# Design review: a nanobody against CyaY

The target was the iron-sulfur cluster assembly protein CyaY from Betaproteobacteria.

Target sequence: MLPDNLSMRAASPAGVVPVPISMNDRDFLLASQTVLDTVRDAFDDSGLGDALLTGNVLTLEFDDGSQIIVNRHEASQEVWVAARAGGFHFRQQDGVWRDTRDQAELMERLAGLISGQAGERFSF

Starting nanobody, numbered sequentially along the chain: QLQLVESGGGLVQAGGSLRLSCTASGSAELMGWFRQGPGKEREFVAVIWVEEGDAYYVDSVKGRFTISRDNAKNTLYLQMNSLKSEDTAVYYCAAQSYYENEFSYWGKGTRVTVSS

Backbone model:
């Protein structure tokens, strides 16, 4: 009952008629860029490591050489995070980026992942 | 319960190549290779979103390592080229199921030793 359907994203509507670039596509690009810029600046200001933003991929490198990768995935209109703890997808719902599985807020989840990998508290 | 079995580790000269394999007993959303060098914590080396095929690498292996997957065989690969002594580690296959947000499944590891 608590469904496996989230795990079956490949079964999303195949064959959907292509839609021209819309206001939602432009909204995604702006909102996702804002996320990447905000995370980069906050991580750099924290002194916990070095952030590098190249195209769609933000890499947060910690002092021990470990990384968190934050990527905007245009085809799915999601922000993807890969960290020591695991991988996460976020979609924007009414101006808020929510984990596609458990609805956690992106910035809260990411602060927790950063704190865990840094071994010290990080908040935005 | 997802089981992961690694193979392909061994001793190789610096500059050489090695291919690791990991066979999974079931489906996963995210799979990756992690490594643990002497005195270090286990960290990912490369990860792949299984269904989408998107792969990410730590900077120290970009251009040298390639993660890939044979979906028909349910097998994850790590092609390691231009190996350096710094790549010496125990390499682990790891997976995250569709029901969890964490890497919950791990193989027992396969040792890679790069000699000069």
């Amino acid at each position: 009952m608590l469904p496996d359907n989230l795990s079956m994203r490949a079964a999303s509507p195949a064959g959907v008629v292509p839609v021209p670039i819309s206001m939602n596509d432009r909204d995604f690009l702006l909102a996702s860029q804002t996320v990447l810029d905000t995370v980069r600046d906050a991580f750099d200001d924290s002194g916990l490591g070095d952030a590098l933003l190249t195209g769609n991929v933000l890499t947060l490198e910690f002092d021990d050489g470990s990384q968190i990768i934050v990527n905007r995935h245009e085809a799915s209109q999601e922000v993807w995070v890969a960290a020591r703890a695991g991988g996460f997808h976020f979609r924007q719902q009414d101006g808020v980026w929510r984990d596609t599985r458990d609805q956690a807020e992106l910035m809260e989840r990411l602060a927790g992942l950063i704190s865990g990998q840094a071994g010290e508290r990080f908040s935005f | 319960q997802l089981q992961l079995v690694e193979s392909g580790g061994g001793l190789v000269q610096a500059g050489g190549s090695l291919r690791l394999s990991c066979t999974a007993s079931g489906s996963a959303e995210l799979m990756g290779w992690f490594r643990q060098g002497p005195g270090k914590e286990r960290e990912f080396v490369a990860v792949i979103w299984v269904e989408e095929g998107d792969a990410y690498y730590v900077d120290s292996v970009k251009g040298r390592f390639t993660i890939s997957r044979d979906n028909a065989k349910n097998t994850l690969y790590l092609q390691m080229n231009s190996l350096k002594s710094e790549d010496t580690a125990v390499y682990y296959c790891a997976a995250q199921s569709y029901y969890e947000n964490e890497f919950s499944y791990w193989g027992k590891g396969t040792r890679v030793t790069v000699s000069s």

All structures and outcomes here reflect how a prediction model saw the interface, and none was measured in a laboratory.

## 1. E52Q

E52Q was level by the score with the starting design, which remained the template, the best design so far on which each mutant was built. Binder E52 packed against target W80, and glutamine did the same. The two side chains have similar length and shape, so this contact probably did not depend on the negative charge.

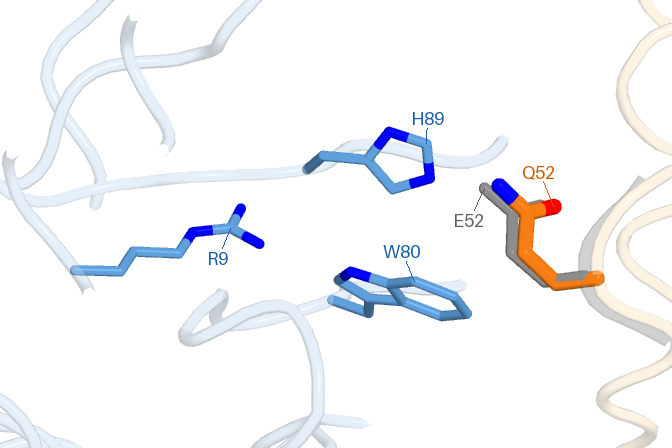
E52Q, with the old side chain in gray, the new one in orange, and target R9, W80 and H89 in blue. Dashes in these pictures mark polar contacts in a single prediction; the discussion ignores those that don't recur across predictions.

## 2. W49F

The W49F mutant was a far poorer predicted binder and was dropped. Binder W49 had rested on the target's strands, against W80, G87 and H89. With phenylalanine, the nanobody could not be placed reliably. Aromatic character alone was apparently insufficient, perhaps because a single ring cannot cover the surface that the broader indole spans.

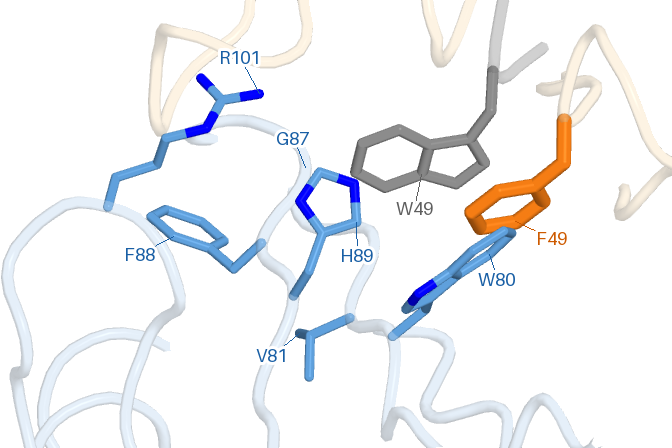
W49F beside target W80, G87, H89 and their neighbors.

## 3. E29D/F103S

Together, E29D/F103S proved far inferior by the score, and the template stood. Binder E29 had formed a salt bridge with target R101, while binder F103 lay against target G86 and shared a backbone hydrogen bond with target A85. The mutant gave no dependable binding geometry. One substitution shortened an acid and the other removed a ring, and this result alone could not separate their effects.

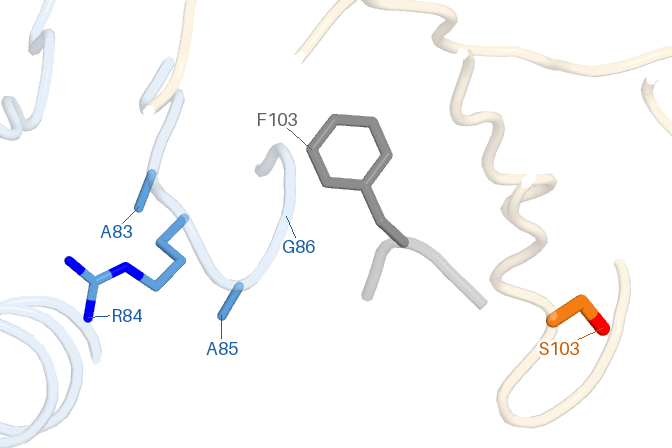
F103S near target A83, R84, A85 and G86, with the mutant laid onto the earlier design's pose.

## 4. Y99D

Y99D gave a better predicted binder and became the template. Neither tyrosine nor aspartate at binder position 99 held a steady contact with the target. Elsewhere, binder F44 gained packing against target Q67, but the contacts do not show why exchanging this ring for an acid helped.

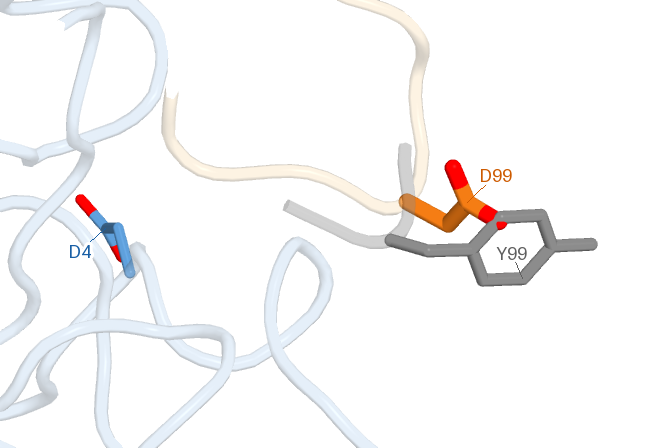
Y99D shown with target D4.

## 5. E52S

By the score, E52S was inferior to the new template and was not kept. Binder E52 had leaned on target W80, and with serine the modelled complex became uncertain. Since glutamine had been tolerated, the likely problem was reach: serine is also neutral and polar, but lacks the methylene chain that can lie against an aromatic ring.

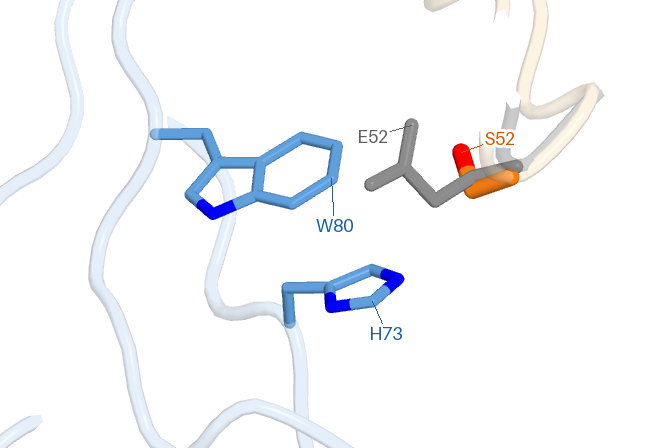
E52S next to target H73 and W80.

## 6. E29Q

A far poorer predicted binder resulted from E29Q, which was set aside. Glutamine preserved the size of binder E29 but removed the charge behind its salt bridge with target R101, and no reliable placement emerged. The same exchange had been harmless at binder position 52, which suggests that charge mattered here because it had a basic partner.

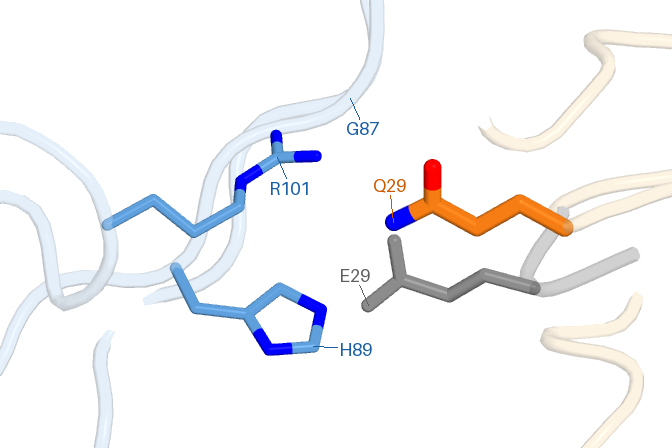
E29Q with target G87, H89 and R101.

## 7. E52F/N101T

The double mutant E52F/N101T was inferior by the score, so neither substitution went forward. Binder F52 kept the packing on target W80 and extended it to H73. Binder T101 still touched target F88 but lacked the hydrogen bond that asparagine had made to target R101. That loss may have outweighed the added aromatic contact, although neither substitution was tested alone.

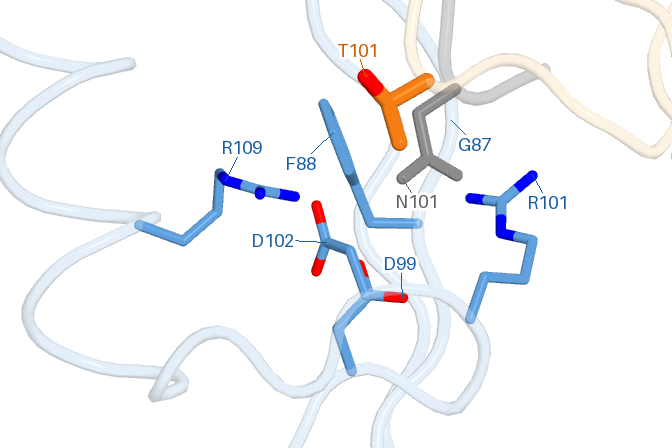
N101T among target F88, D99, R101 and D102.

## 8. Y98E/E100Y

Y98E/E100Y made the nanobody a poorer predicted binder and was discarded. Binder Y98 and E100 had each been linked to target R101 by a backbone hydrogen bond, and the mutant's position on the target was unresolved. Side chains can influence such bonds through the shape of a loop, so swapping the ring and the acid may have disturbed this one. Either substitution could have been responsible.

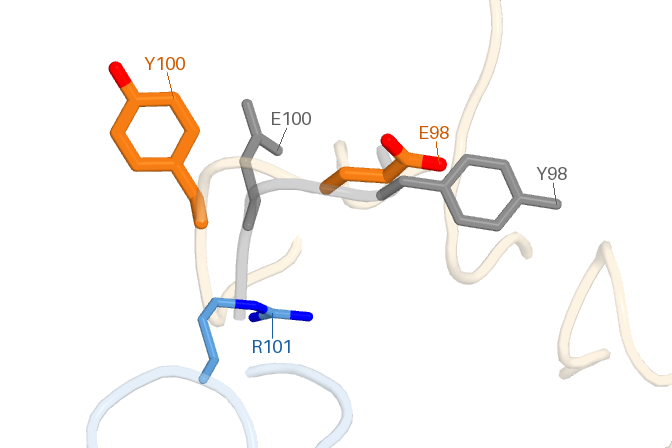
Y98E/E100Y shown with target R101.

## 9. L30T

With L30T the design was inferior by the score, and leucine was retained. Binder L30 had only grazed target G86 and G87, and threonine made no consistent contact. Elsewhere, binder R42 gained a backbone hydrogen bond to target R84, and binder D59 gained packing and a hydrogen bond with target Q67. These gains leave the decline unexplained, though leucine may have supported the surrounding binder loops.

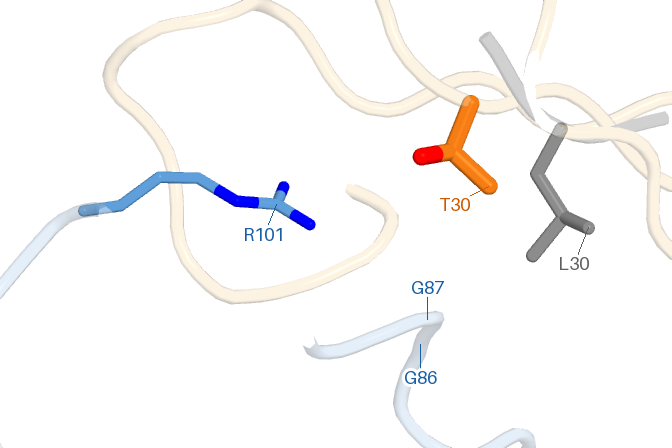
L30T near target G86, G87 and R101.

## 10. F103I

F103I was a poorer predicted binder than the template and was not adopted. Isoleucine preserved both the backbone hydrogen bond with target A85 and the packing on target G86. The differences lay elsewhere: binder D59 gained a hydrogen bond to target Q67, while binder E43 lost its salt bridge with target R84, its packing on S66 and its proximity to the like-charged D64. A branched side chain in place of the flat ring may have shifted this edge of the interface.

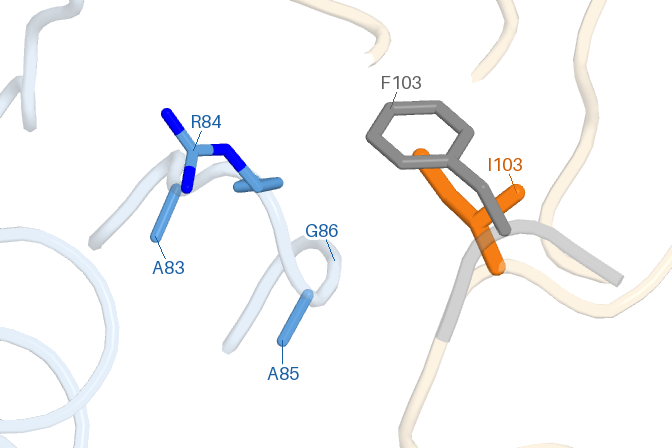
F103I alongside target A83, R84, A85 and G86.

## 11. W49M

The W49M mutant was far inferior by the score, leaving the template unchanged. Where tryptophan had covered target W80, G87 and H89, methionine yielded no trustworthy arrangement of the complex. A flexible hydrophobic chain thus failed as the smaller ring had, suggesting that the site needed a broad, rigid surface.

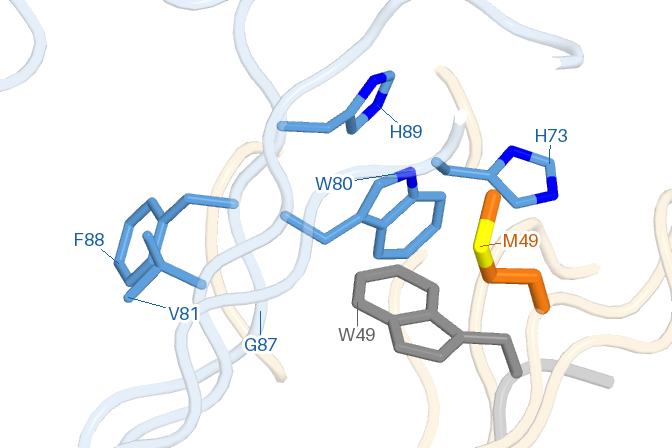
W49M with target W80, G87, H89 and nearby residues.

## 12. E29D

On its own, E29D produced a better predicted binder and joined Y99D in the template. Binder D29 kept the salt bridge with target R101 and added a hydrogen bond to target H89. Binder N101 also gained a hydrogen bond to target D99, while binder F44 lost its packing on target I69.

The shorter acid seems to have placed its carboxylate where it could serve both partners. This also pointed to F103S as the likely liability in mutant 3, although that mutant lacked Y99D.

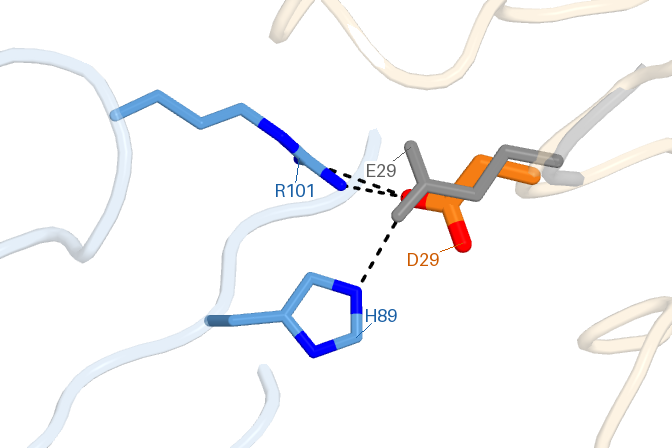
E29D beside target H89 and R101.

## 13. N101V

N101V was far inferior to the updated template by the score and was rejected. Binder N101 had packed against target F88 and hydrogen-bonded to target D99 and R101. Valine touched target D102 instead, and binder D29 lost its bond to target H89. A valine side chain cannot form hydrogen bonds, which probably made it a poor match for this charged target loop.

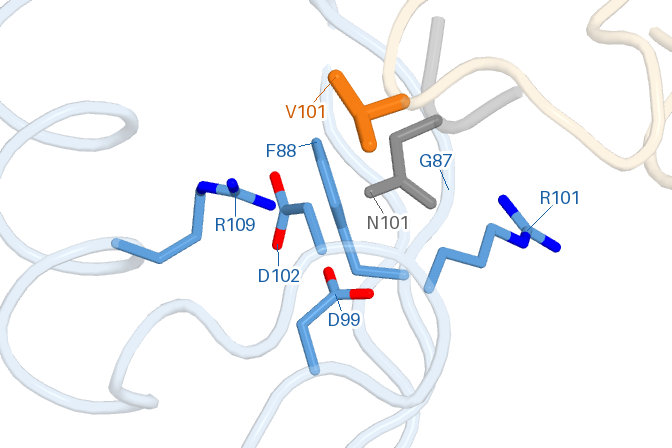
N101V amid target F88, D99, R101 and D102.

## 14. D54Y/E102R

The pair D54Y/E102R was superior by the score, and both substitutions entered the template. Binder D54 had scarcely reached target H73 and W80, whereas tyrosine packed against both and hydrogen-bonded to H73. Binder R102, like the glutamate before it, only brushed target A85 and G86. Binder F44 also gained packing on target I69 and R84, as did binder F103 on target A85.

Tyrosine's longer reach and aromatic face offer the more visible explanation, but no mutant separated its effect from the charge reversal at binder position 102.

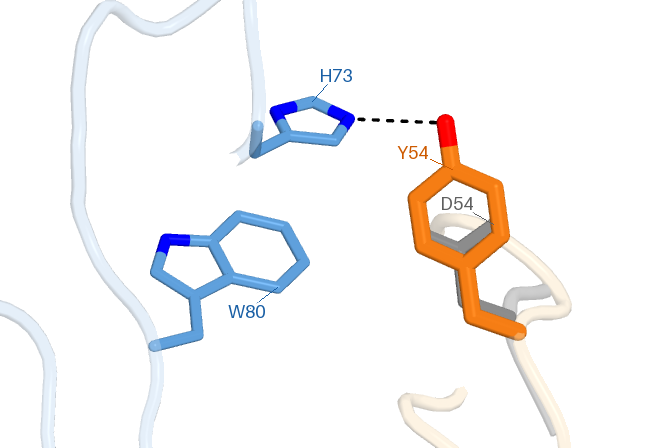
D54Y next to target H73 and W80.

## 15. Q96S

Q96S left the nanobody a far poorer predicted binder, so glutamine stayed. Binder Q96 had lain against target G87 and hydrogen-bonded to its backbone, and the serine mutant could not be positioned with confidence. Glycine leaves the main chain accessible to a polar partner, but serine was probably too short to reach it.

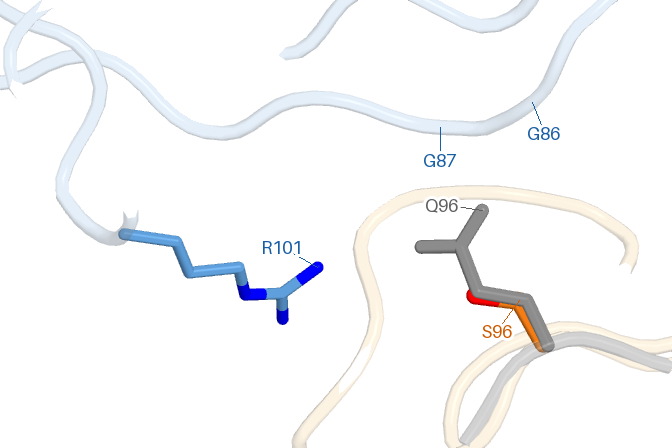
Q96S near target G86, G87 and R101, with the mutant laid onto the earlier design's pose.

## 16. N101Y

By the score, N101Y was far inferior and went no further. In this template, binder N101 packed against target F88 and hydrogen-bonded to target D99. Tyrosine gave no well-defined complex. Its hydroxyl can form hydrogen bonds but sits at the end of a bulky ring, so, taken with valine, the result suggests that the site needed both compactness and suitably placed polar atoms.

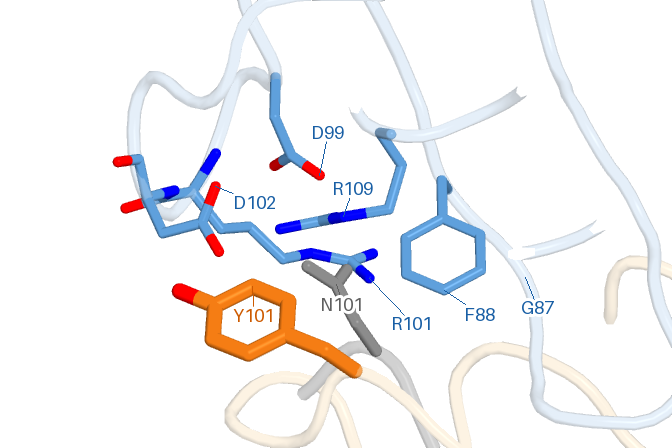
N101Y with target F88, D99, R101 and D102.

## 17. W49F

Tried on the current template, W49F was again a far poorer predicted binder and was not kept. Binder W49 by now touched target A82 as well as W80, G87 and H89, and phenylalanine once more left the binding geometry uncertain. The improvements elsewhere had apparently not reduced the dependence on the indole.

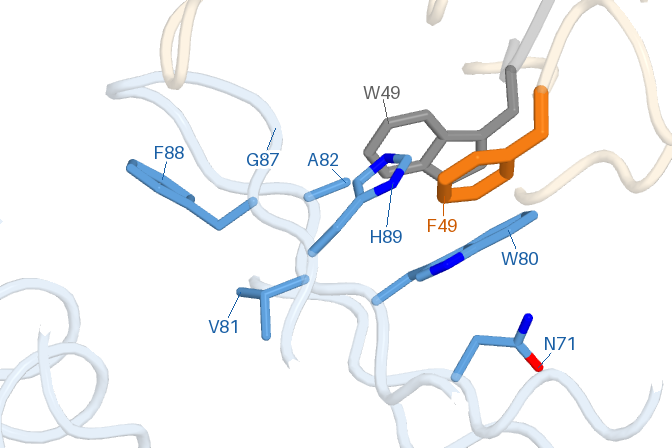
W49F beside target W80, A82, G87, H89 and their neighbors.

## The best design

The overall best design carried E29D/D54Y/Y99D/E102R. It was a far better predicted binder than the starting nanobody, and its interface was modelled with confidence.

Final sequence: QLQLVESGGGLVQAGGSLRLSCTASGSADLMGWFRQGPGKEREFVAVIWVEEGYAYYVDSVKGRFTISRDNAKNTLYLQMNSLKSEDTAVYYCAAQSYDENRFSYWGKGTRVTVSS

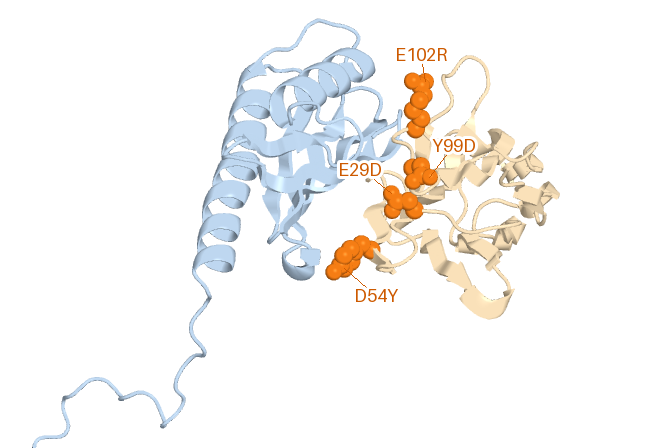
The whole final complex, with the target in pale blue, the binder in pale orange and the side chains that differ from the start as orange spheres.

## What this target wants from a binder

The predictions favored tryptophan at binder position 49, spread across target W80, A82, G87 and H89. They also favored an acid at binder 29 to pair with target R101, preferably aspartate, which bonded to target H89 as well. Amides of particular lengths suited two other sites: binder Q96 reached the backbone of target G87, and the compact binder N101 fitted against target F88 and D99.

Around this core, the predictions preferred phenylalanine at binder 103, along target R84 to G86, and leucine at binder 30. Glutamate and glutamine served about equally at binder 52, against target W80. D54Y/E102R was favored as a pair, with the tyrosine covering target H73 and W80, and Y99D was favored without a clear structural reason. Binder F44, Y56 and V58 packed on the target's strands and binder E41 paired with target R84, but these positions were never varied.

The predictions argued most strongly against shrinking binder W49 or Q96, neutralizing binder position 29, and placing a nonpolar or bulky side chain at binder position 101.